# Substitutions in a minibinder against a bacterial polymerase nucleotidyl transferase domain-containing protein

The target is a bacterial polymerase nucleotidyl transferase domain-containing protein.

Target sequence: MASSDFLSDFPTRYEESIPLFTGEGCLPPGDFLPFRMEFERRFVESGDRVRRNSIYQGWNTHRHDLVRAGLPEAARQLLNGSYTTAKDSPGDIDIAVEVPLSGSRELASLTPDHPIVKLLLGPLMRPTYHCDAYPIYALPKADPSYSSVTVRAVEYWTKWFGRSRSGSPKGRLWATTGGLR

Starting binder sequence: MEKLTIQDAPELYEAFNDERHKAGGPDLSINELVDKEKAILKRVFDAVENPSPEVRAAYELEARLLEAFRQ

A model of the two together, with the target as the first chain:
């Protein structure tokens, strides 16, 4: 696996318009970073609006708590799960959250008490925030653990969140931790 | 004491996320989720043949992270 090129798997260009869902109910392939109003129209004000709004507010609170814990507002998140599909009443939202670190020494210093680590414990975030939230620890390219930590994780989550339940390619939906424009 | 995260053991990390990511189901309490997540992690770790010290340390740390969230 070519490790030095995997930062290029995080897109530098995004489509701002969200296309129609495919017949499978997923976004077609692409990388989308929508405006807030379009996100709200497509994913909050559709289907089971009570449930979808509840999840949206939980995710908003989770992003706020990440910023308060010290995560940069510009830190990207890759969104997934049935929330990002045409499913009427999704259970939660899945997110993979970019966590920039200065290097593997900072990564090794992360403990259960770390305020950002406590917010990125996967399904444990679900009761409070309606999110399954996972970290992507982003190390500098020069760090000796860059390939095994950052490149592997970016590849894993972008592959996982870029495929439908049937395995077909689908669109990847993005946001920043500070929110949508 | 050097500390390792589960991301320092990428095969374990990926296998754990594969299993936990499949979960749909009823709303569970935080303590029930801690138990479920720890059980998944253990099952995935037990499937690792001849785990290295790094993989074992990553497993043990992740289990402690999950347990610390118990109410």
């Amino acid at each position: 696996m070519a490790s030095s090129d995997f930062l290029s798997d995080f897109p530098t260009r995004y489509e701002e318009s969200i296309p129609l869902f495919t017949g499978e109910g997923c976004l077609p392939p692409g990388d989308f970073l929508p405006f807030r109003m379009e996100f709200e129209r497509r994913f909050v004000e559709s289907g089971d609006r009570v449930r979808r709004n509840s999840i949206y507010q939980g995710w908003n609170t989770h992003r706020h708590d990440l910023v308060r814990a010290g995560l940069p507002e510009a830190a990207r998140q890759l969104l997934n799960g049935s929330y990002t599909t045409a499913k009427d009443s999704p259970g939660d939202i899945d997110i993979a959250v970019e966590v920039p670190l200065s290097g593997s020494r900072e990564l090794a210093s992360l403990t259960p008490d770390h305020p950002i680590v406590k917010l990125l414990l996967g399904p444990l975030m679900r009761p409070t925030y309606h999110c399954d939230a996972y970290p992507i620890y982003a190390l500098p390219k020069a760090d000796p653990s860059y390939s095994s930590v950052t490149v592997r994780a970016v590849e894993y989550w972008t592959k996982w969140f870029g495929r439908s339940r049937s395995g077909s390619p689908k669109g990847r939906l993005w946001a920043t931790t500070g929110g949508l424009r | 004491m050097e500390k390792l995260t589960i991301q320092d053991a990428p095969e374990l990390y990926e296998a754990f996320n594969d299993e936990r990511h499949k979960a749909g189901g009823p709303d569970l309490s935080i303590n029930e989720l801690v138990d479920k997540e720890k059980a998944i992690l253990k099952r995935v770790f037990d499937a690792v043949e001849n785990p290295s010290p790094e993989v074992r340390a990553a497993y043990e740390l992740e289990a402690r992270l999950l347990e610390a969230f118990r109410q």

All structures and binding effects here are computed predictions, and nothing has been measured.

## Step 1: methionine in place of Asn17, tyrosine in place of Ile30

These two binder substitutions are predicted to destabilize the complex greatly, so the starting design remains the incumbent. Originally, Asn17 rests against target Tyr156 and Trp157, and Ile30 against target Pro127. The variant has no reliable placement. Its larger side chains may crowd these sites, but neither can be singled out.

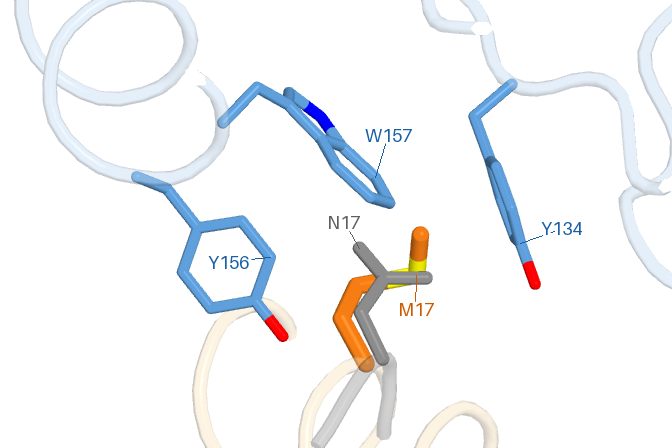
Methionine in place of binder Asn17, with the old side chain gray, the new one orange, and target Tyr134, Tyr156 and Trp157 blue. In every panel, a dashed line is a polar contact in that particular model; the description keeps to bonds found in a majority of the models.

## Step 2: phenylalanine in place of Lys3, glutamine in place of Asp8, aspartate in place of His21

A large stabilization is predicted, and all three substitutions enter the incumbent. In the binder's opening loop, position 3 moves from target Ala108 to Thr111, while Gln8 settles against target Leu107 and Val149, which Asp8 only grazes. In the first helix, Asp21 gives up histidine's aromatic packing and hydrogen bond to target Trp160, and sits near the like charge of target Asp94. Better loop packing may outweigh that apparent cost, though the effects are not separated.

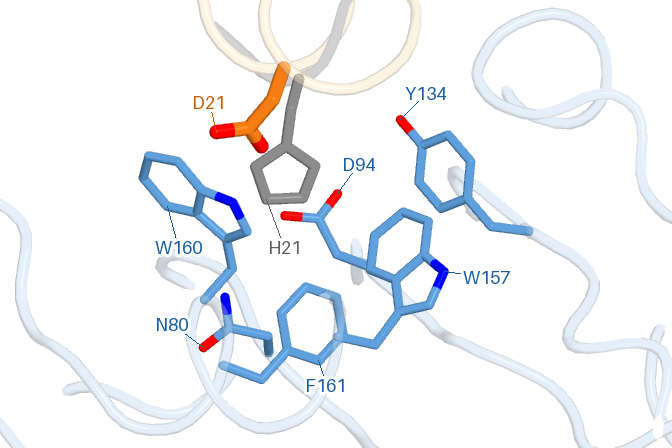
Aspartate in place of binder His21, with target Asp94, Tyr134, Trp157, Trp160 and Phe161.

## Step 3: glutamate in place of Tyr13, methionine in place of Leu33

The incumbent stays, as this pair is predicted to destabilize the complex severely. Binder Tyr13 hydrogen-bonds to target Trp157 and the Pro135 backbone, and binder Leu33 lies against target Pro123, Leu124 and Pro127. No dependable arrangement emerges for the variant. A carboxylate may suit the tyrosine's site poorly, since it cannot donate a hydrogen bond to a backbone carbonyl.

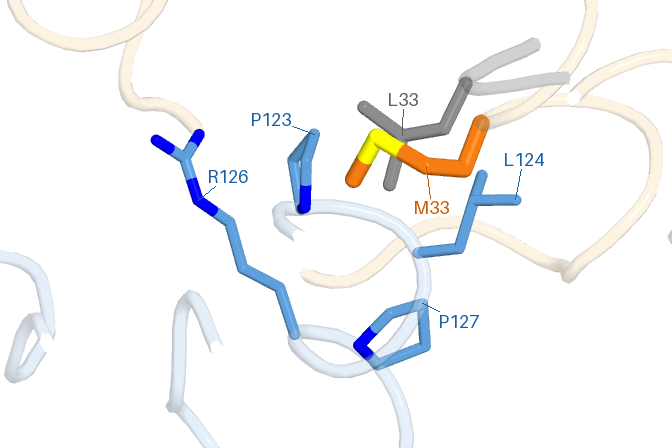
Methionine in place of binder Leu33, with target Pro123, Leu124, Arg126 and Pro127.

## Step 4: glycine in place of Pro26, isoleucine in place of Leu66

Together these are predicted to stabilize the complex, and both are carried forward. Binder loop position 26 has no lasting target contact in either form, and position 66, in the third helix, keeps touching target Leu124. Elsewhere, binder Leu4 gains target Ser104, Leu107 and Ala108 as its neighbors lose contacts. The contacts at the substituted sites do not explain the gain.

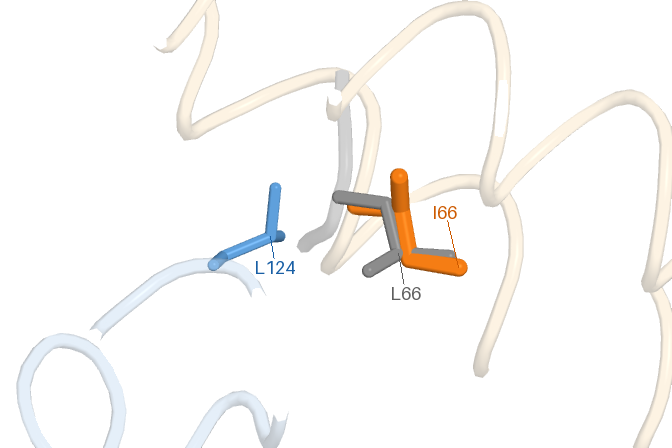
Isoleucine in place of binder Leu66, with target Leu124.

## Step 5: lysine in place of Leu65

Predicted stability is essentially unchanged, and the incumbent keeps leucine. In the binder's third helix, lysine retains the contact with target Pro112 and adds Val117. Its long hydrocarbon stem plausibly stands in for leucine on this nonpolar patch.

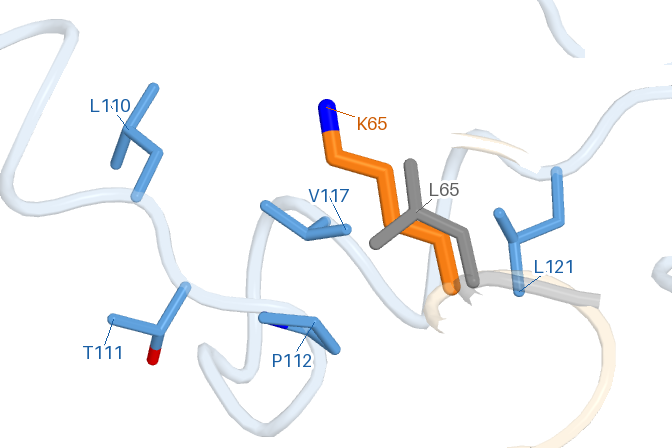
Lysine in place of binder Leu65, with target Pro112, Val117 and Leu121.

## Step 6: aspartate in place of Gln7, alanine in place of Gly24

This step is predicted to destabilize the complex sharply and is dropped. In the incumbent, Gln7 hydrogen-bonds to the backbone of target Pro135, and the Gly24 backbone to target Arg126. The variant cannot be positioned with confidence. Aspartate lacks glutamine's reach and donor group, and alanine restricts backbone angles, so either could be responsible.

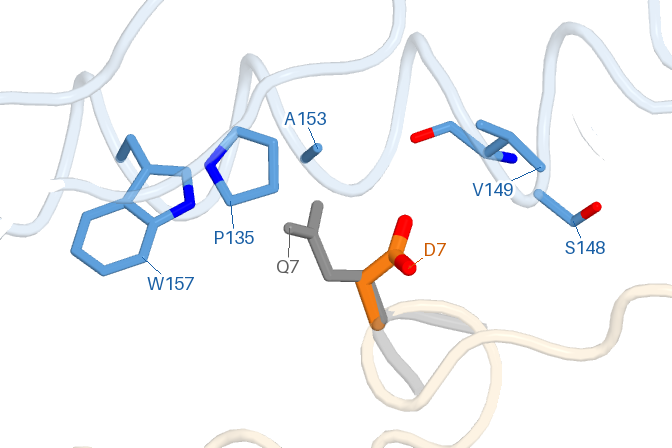
Aspartate in place of binder Gln7, overlaid on the earlier design's pose, with target Pro135, Val149 and Ala153.

## Step 7: aspartate in place of Gly25

The substitution is predicted to destabilize the complex, so glycine stays. The backbone of binder Gly25 hydrogen-bonds to target Arg126, whereas Asp25 hardly reaches that residue despite their opposite charges. The loop may need glycine's flexibility to present its backbone. Binder Leu4 also loses its packing.

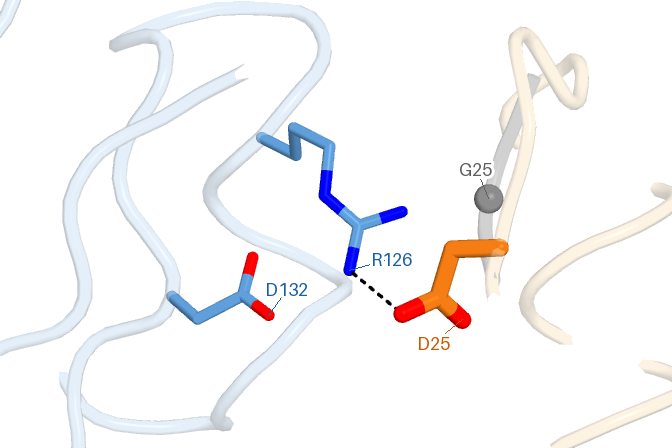
Aspartate in place of binder Gly25, with target Arg126 and Asp132.

## Step 8: alanine in place of Arg64

Destabilization is predicted, and the incumbent stands. Arg64, in the binder's third helix, only brushes target Pro112, and alanine makes no persistent contact. Farther away, binder Leu4 and Thr5 lose contacts while Gln7 gains some. So small a local change offers no clear explanation.

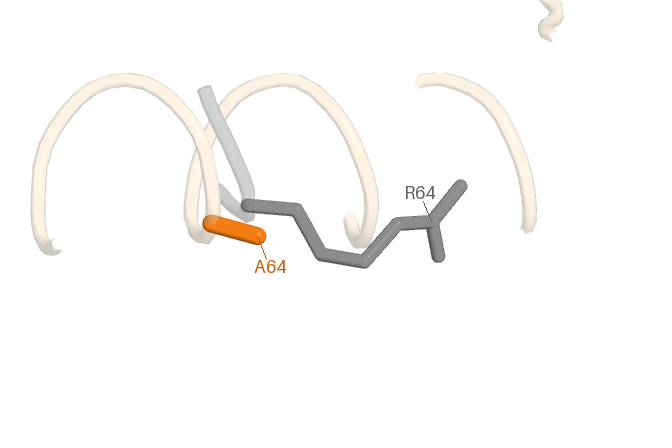
Alanine in place of binder Arg64, with no target residue near enough to draw.

## Step 9: leucine in place of Thr5, leucine in place of Lys38

The two leucines are predicted to destabilize the complex greatly, and neither is kept. Binder Thr5 sits against target Tyr137 and Val149, contacts that Leu5 loses. Position 38, in the second helix, has no consistent target partner before or after. The binder shifts and its Leu4 disengages, suggesting that the opening loop may not accommodate more bulk at position 5.

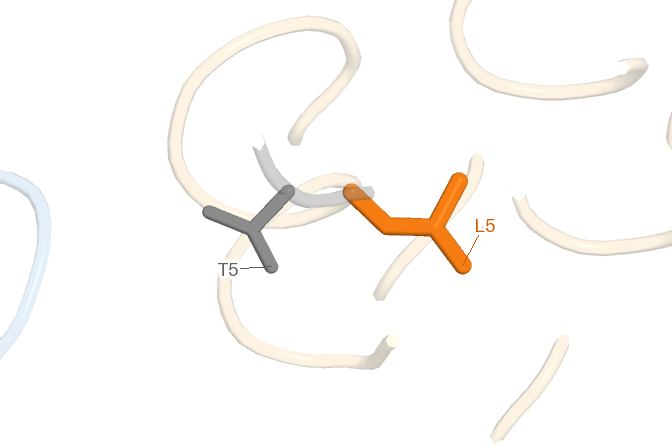
Leucine in place of binder Thr5, with the old binder overlaid on the new pose and no target residue near enough to draw.

## Step 10: arginine in place of Leu4

Arginine is predicted to stabilize the complex and joins the incumbent. Binder Leu4 touches target Ser104, Leu107 and Ala108, while Arg4 holds no regular contact. Its neighbor Phe3, however, now gains target Leu107, Ala108 and Leu110. A likely reading is that a solvent-loving residue at position 4 leaves this hydrophobic patch to the aromatic ring, outweighing contacts lost at binder Thr5, Gln7 and Gln8.

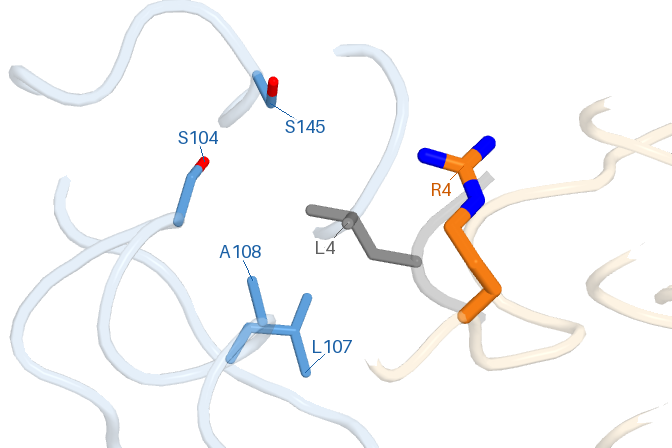
Arginine in place of binder Leu4, with target Ser104, Leu107 and Ala108.

## Step 11: lysine in place of Phe3, glutamine in place of Asn17

This pair is set aside because it is predicted to destabilize the complex. Binder Phe3 contacts target Leu107, Ala108, Leu110, Thr111 and Val117, with a backbone hydrogen bond to Ala108. Lys3 keeps only the packing against Ala108. Binder Gln17 preserves the contacts with target Tyr156 and Trp157, so the missing ring is the likelier cause.

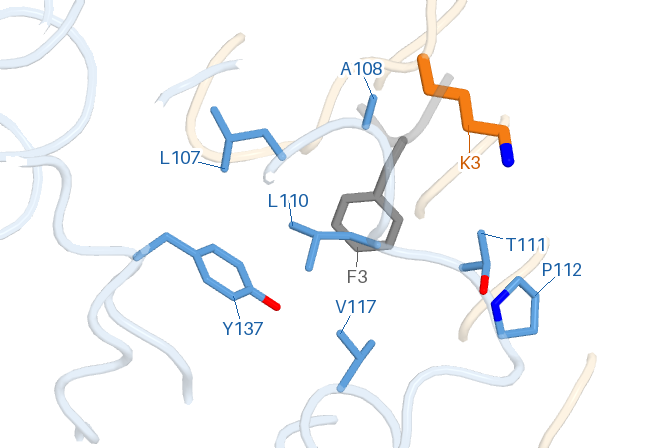
Lysine in place of binder Phe3, with target Leu107, Ala108, Leu110, Thr111 and Val117.

## Step 12: lysine in place of Asp21, phenylalanine in place of Leu65 and of Ile66

The predicted effect is about neutral, leaving the incumbent as it is. Binder Lys21 removes the like-charge pairing with target Asp94 and hydrogen-bonds to target Tyr156. Binder Phe65 trades target Leu121 for Leu110 and Thr111, while binder Phe66 picks up that Leu121. Meanwhile, binder Phe3 loses target Leu107, Ala108 and Leu110. Competition between the rings at positions 3 and 65 may cancel the gains.

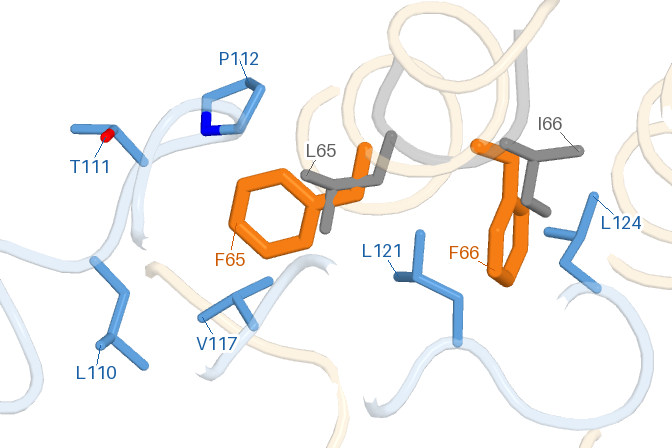
Phenylalanines in place of binder Leu65 and Ile66, with target Leu110, Pro112, Val117, Leu121 and Leu124.

## Step 13: methionine in place of Gln7, aspartate in place of Glu37

A large destabilization is predicted, and both are discarded. Binder Gln7 now nestles among target Ile136, Tyr137, Val149 and Ala153, hydrogen-bonding to the Tyr137 and Val149 backbones. Binder Glu37 leans on target Pro123. The variant's binding mode is uncertain, but methionine cannot reproduce the amide's hydrogen bonds, and aspartate may fall short of the proline.

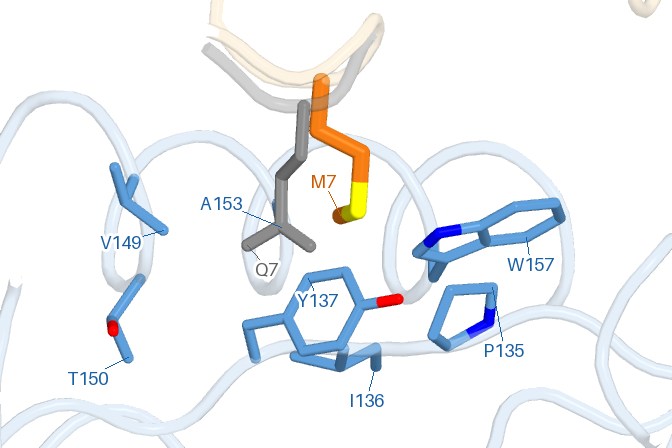
Methionine in place of binder Gln7, with target Ile136, Tyr137, Val149 and Ala153.

## Step 14: aspartate in place of Gln7, leucine in place of Asn17, serine in place of Gly25

These three are predicted to destabilize the complex strongly, and the incumbent holds. Binder Asp7 retains only packing against target Tyr137, and binder Ser25 loses the backbone hydrogen bond to target Arg126. Binder Leu17 adds target Tyr134 to its aromatic partners, which apparently cannot make up for the lost hydrogen bonds.

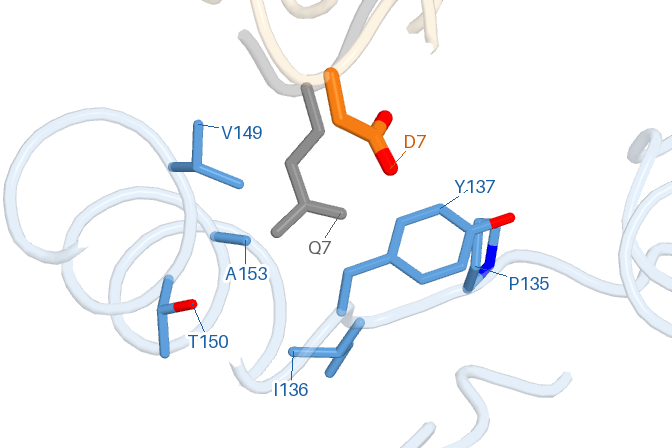
Aspartate in place of binder Gln7, with target Ile136, Tyr137, Val149 and Ala153.

## Step 15: methionine in place of Leu28, alanine in place of Glu37

Neither is retained, since the pair is predicted to destabilize the complex severely. Binder Leu28 lies in a loop without a stable target contact, while Glu37, in the second helix, meets target Pro123. The variant yields no trustworthy geometry. Shortening Glu37 may remove useful packing, as suspected in step 13, but neither step isolates it.

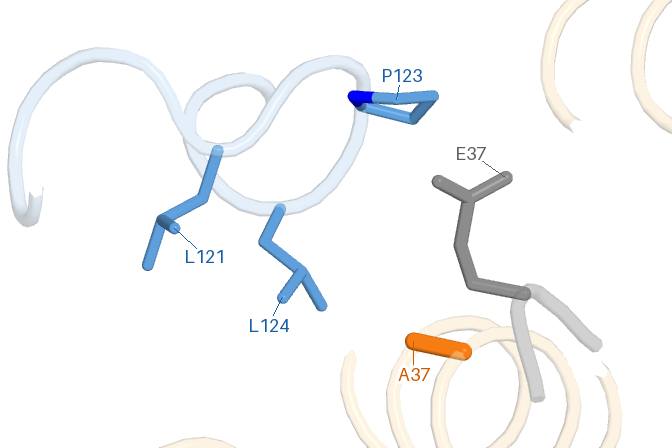
Alanine in place of binder Glu37, with target Leu121, Pro123 and Leu124.

## Step 16: methionine in place of Phe3, methionine in place of Ile30

The methionines are predicted to destabilize the complex and are not adopted. Binder Met3 leaves the hydrophobic patch that phenylalanine covers, and position 30 moves from target Leu124 to Pro127. Binder Gln7 also loses its hydrogen bond to target Tyr137. New salt bridges from binder Glu11 and Glu14 to target Arg152 seem insufficient to offset the loosened loop.

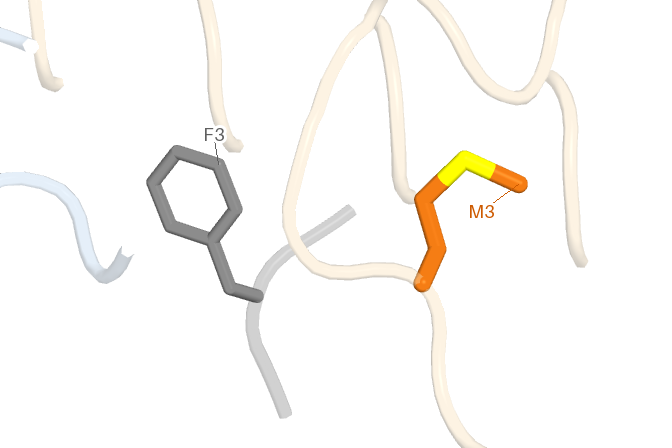
Methionine in place of binder Phe3, with the old binder overlaid on the new pose and no target residue near enough to draw.

## Step 17: methionine in place of Gln7, tryptophan in place of Tyr13, glutamine in place of Ile30

The prediction is a greatly destabilized complex, so the incumbent continues. Binder Met7 touches target Pro135 and Tyr137 but lacks glutamine's hydrogen bonds. Binder Trp13 spreads over target Arg152, Ala153 and Tyr156 while forfeiting the hydrogen bond to Trp157. Binder Gln30 leaves target Leu124 and only skims Pro127. Broader packing at position 13 appears to be a poor exchange for these losses.

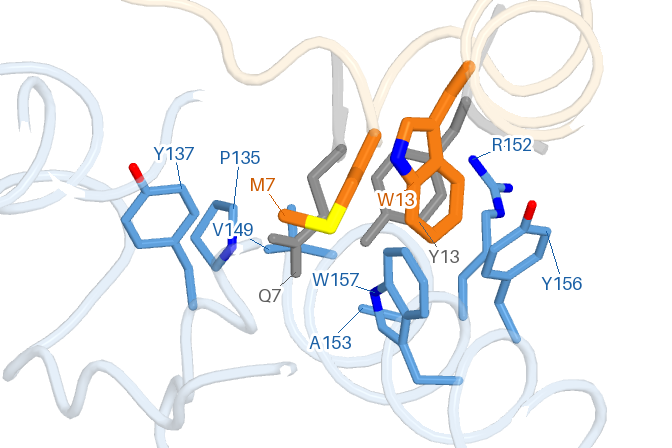
Methionine in place of binder Gln7 and tryptophan in place of Tyr13, with target Pro135, Tyr137, Arg152, Tyr156 and Trp157.

## Step 18: proline in place of Gln7, arginine in place of Glu62, leucine in place of Phe69

This combination is predicted to destabilize the complex heavily and is dropped. In the incumbent, Gln7 bonds to the target backbone, Glu62 scarcely meets target Leu121, and Phe69 covers target Leu121, Leu124 and Met125. The variant finds no convincing placement. Proline has no side-chain amide and leucine offers less surface than phenylalanine, so both may contribute.

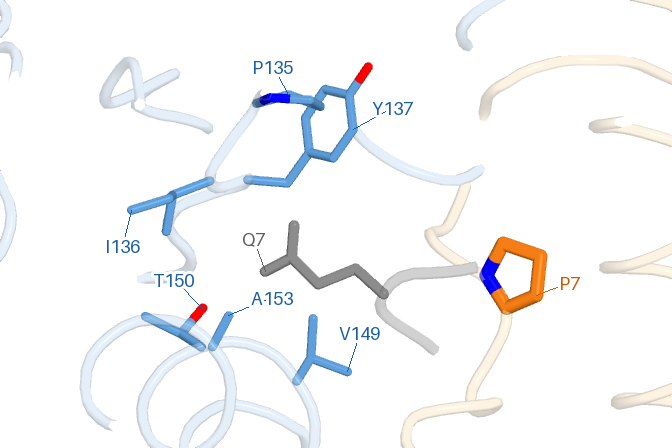
Proline in place of binder Gln7, overlaid on the earlier design's pose, with target Ile136, Tyr137, Val149 and Ala153.

## The final incumbent

The best design comes from step 10 and carries Phe3, Arg4, Gln8, Asp21, Gly26 and Ile66. Its complex is predicted to be far more stable than the starting one, with a confidently modelled interface.

Final binder sequence: MEFRTIQQAPELYEAFNDERDKAGGGDLSINELVDKEKAILKRVFDAVENPSPEVRAAYELEARLIEAFRQ

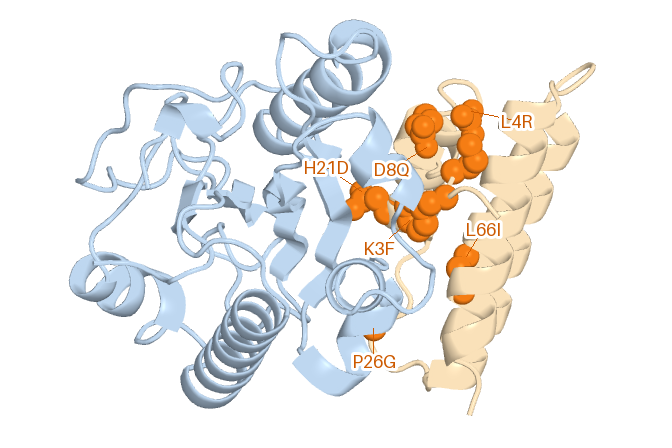
The whole final complex, with the target pale blue, the binder pale orange, and side chains that differ from the start as orange spheres.

## What this target wants from a binder

In the binder's opening loop, the predictions favor an aromatic ring at position 3 for the patch around target Leu107, Leu110 and Val117, with arginine preferred over a competing leucine at position 4. They also favor a compact threonine at position 5 and glutamine at position 7, whose amide can bond to the target backbone. Every replacement of Gln7 accompanies a large predicted destabilization, although none is made alone.

In the first helix, the favored design keeps hydrogen-bonding Tyr13 and polar Asn17 at the target helix bearing Tyr156 and Trp157. Binder Gly24 and Gly25 offer their backbones to target Arg126. Nonpolar binder Ile30, Leu33, Ile66 and Phe69, together with Glu37, cover the target stretch from Leu121 to Pro127, while binder position 65 accepts leucine or lysine.

Single substitutions argue against aspartate at binder position 25 and alanine at 64. Combined ones suggest avoiding lysine or methionine at position 3, shorter side chains at 37, and bulk that displaces Phe3 or sacrifices the hydrogen bonds of Gln7 and Tyr13.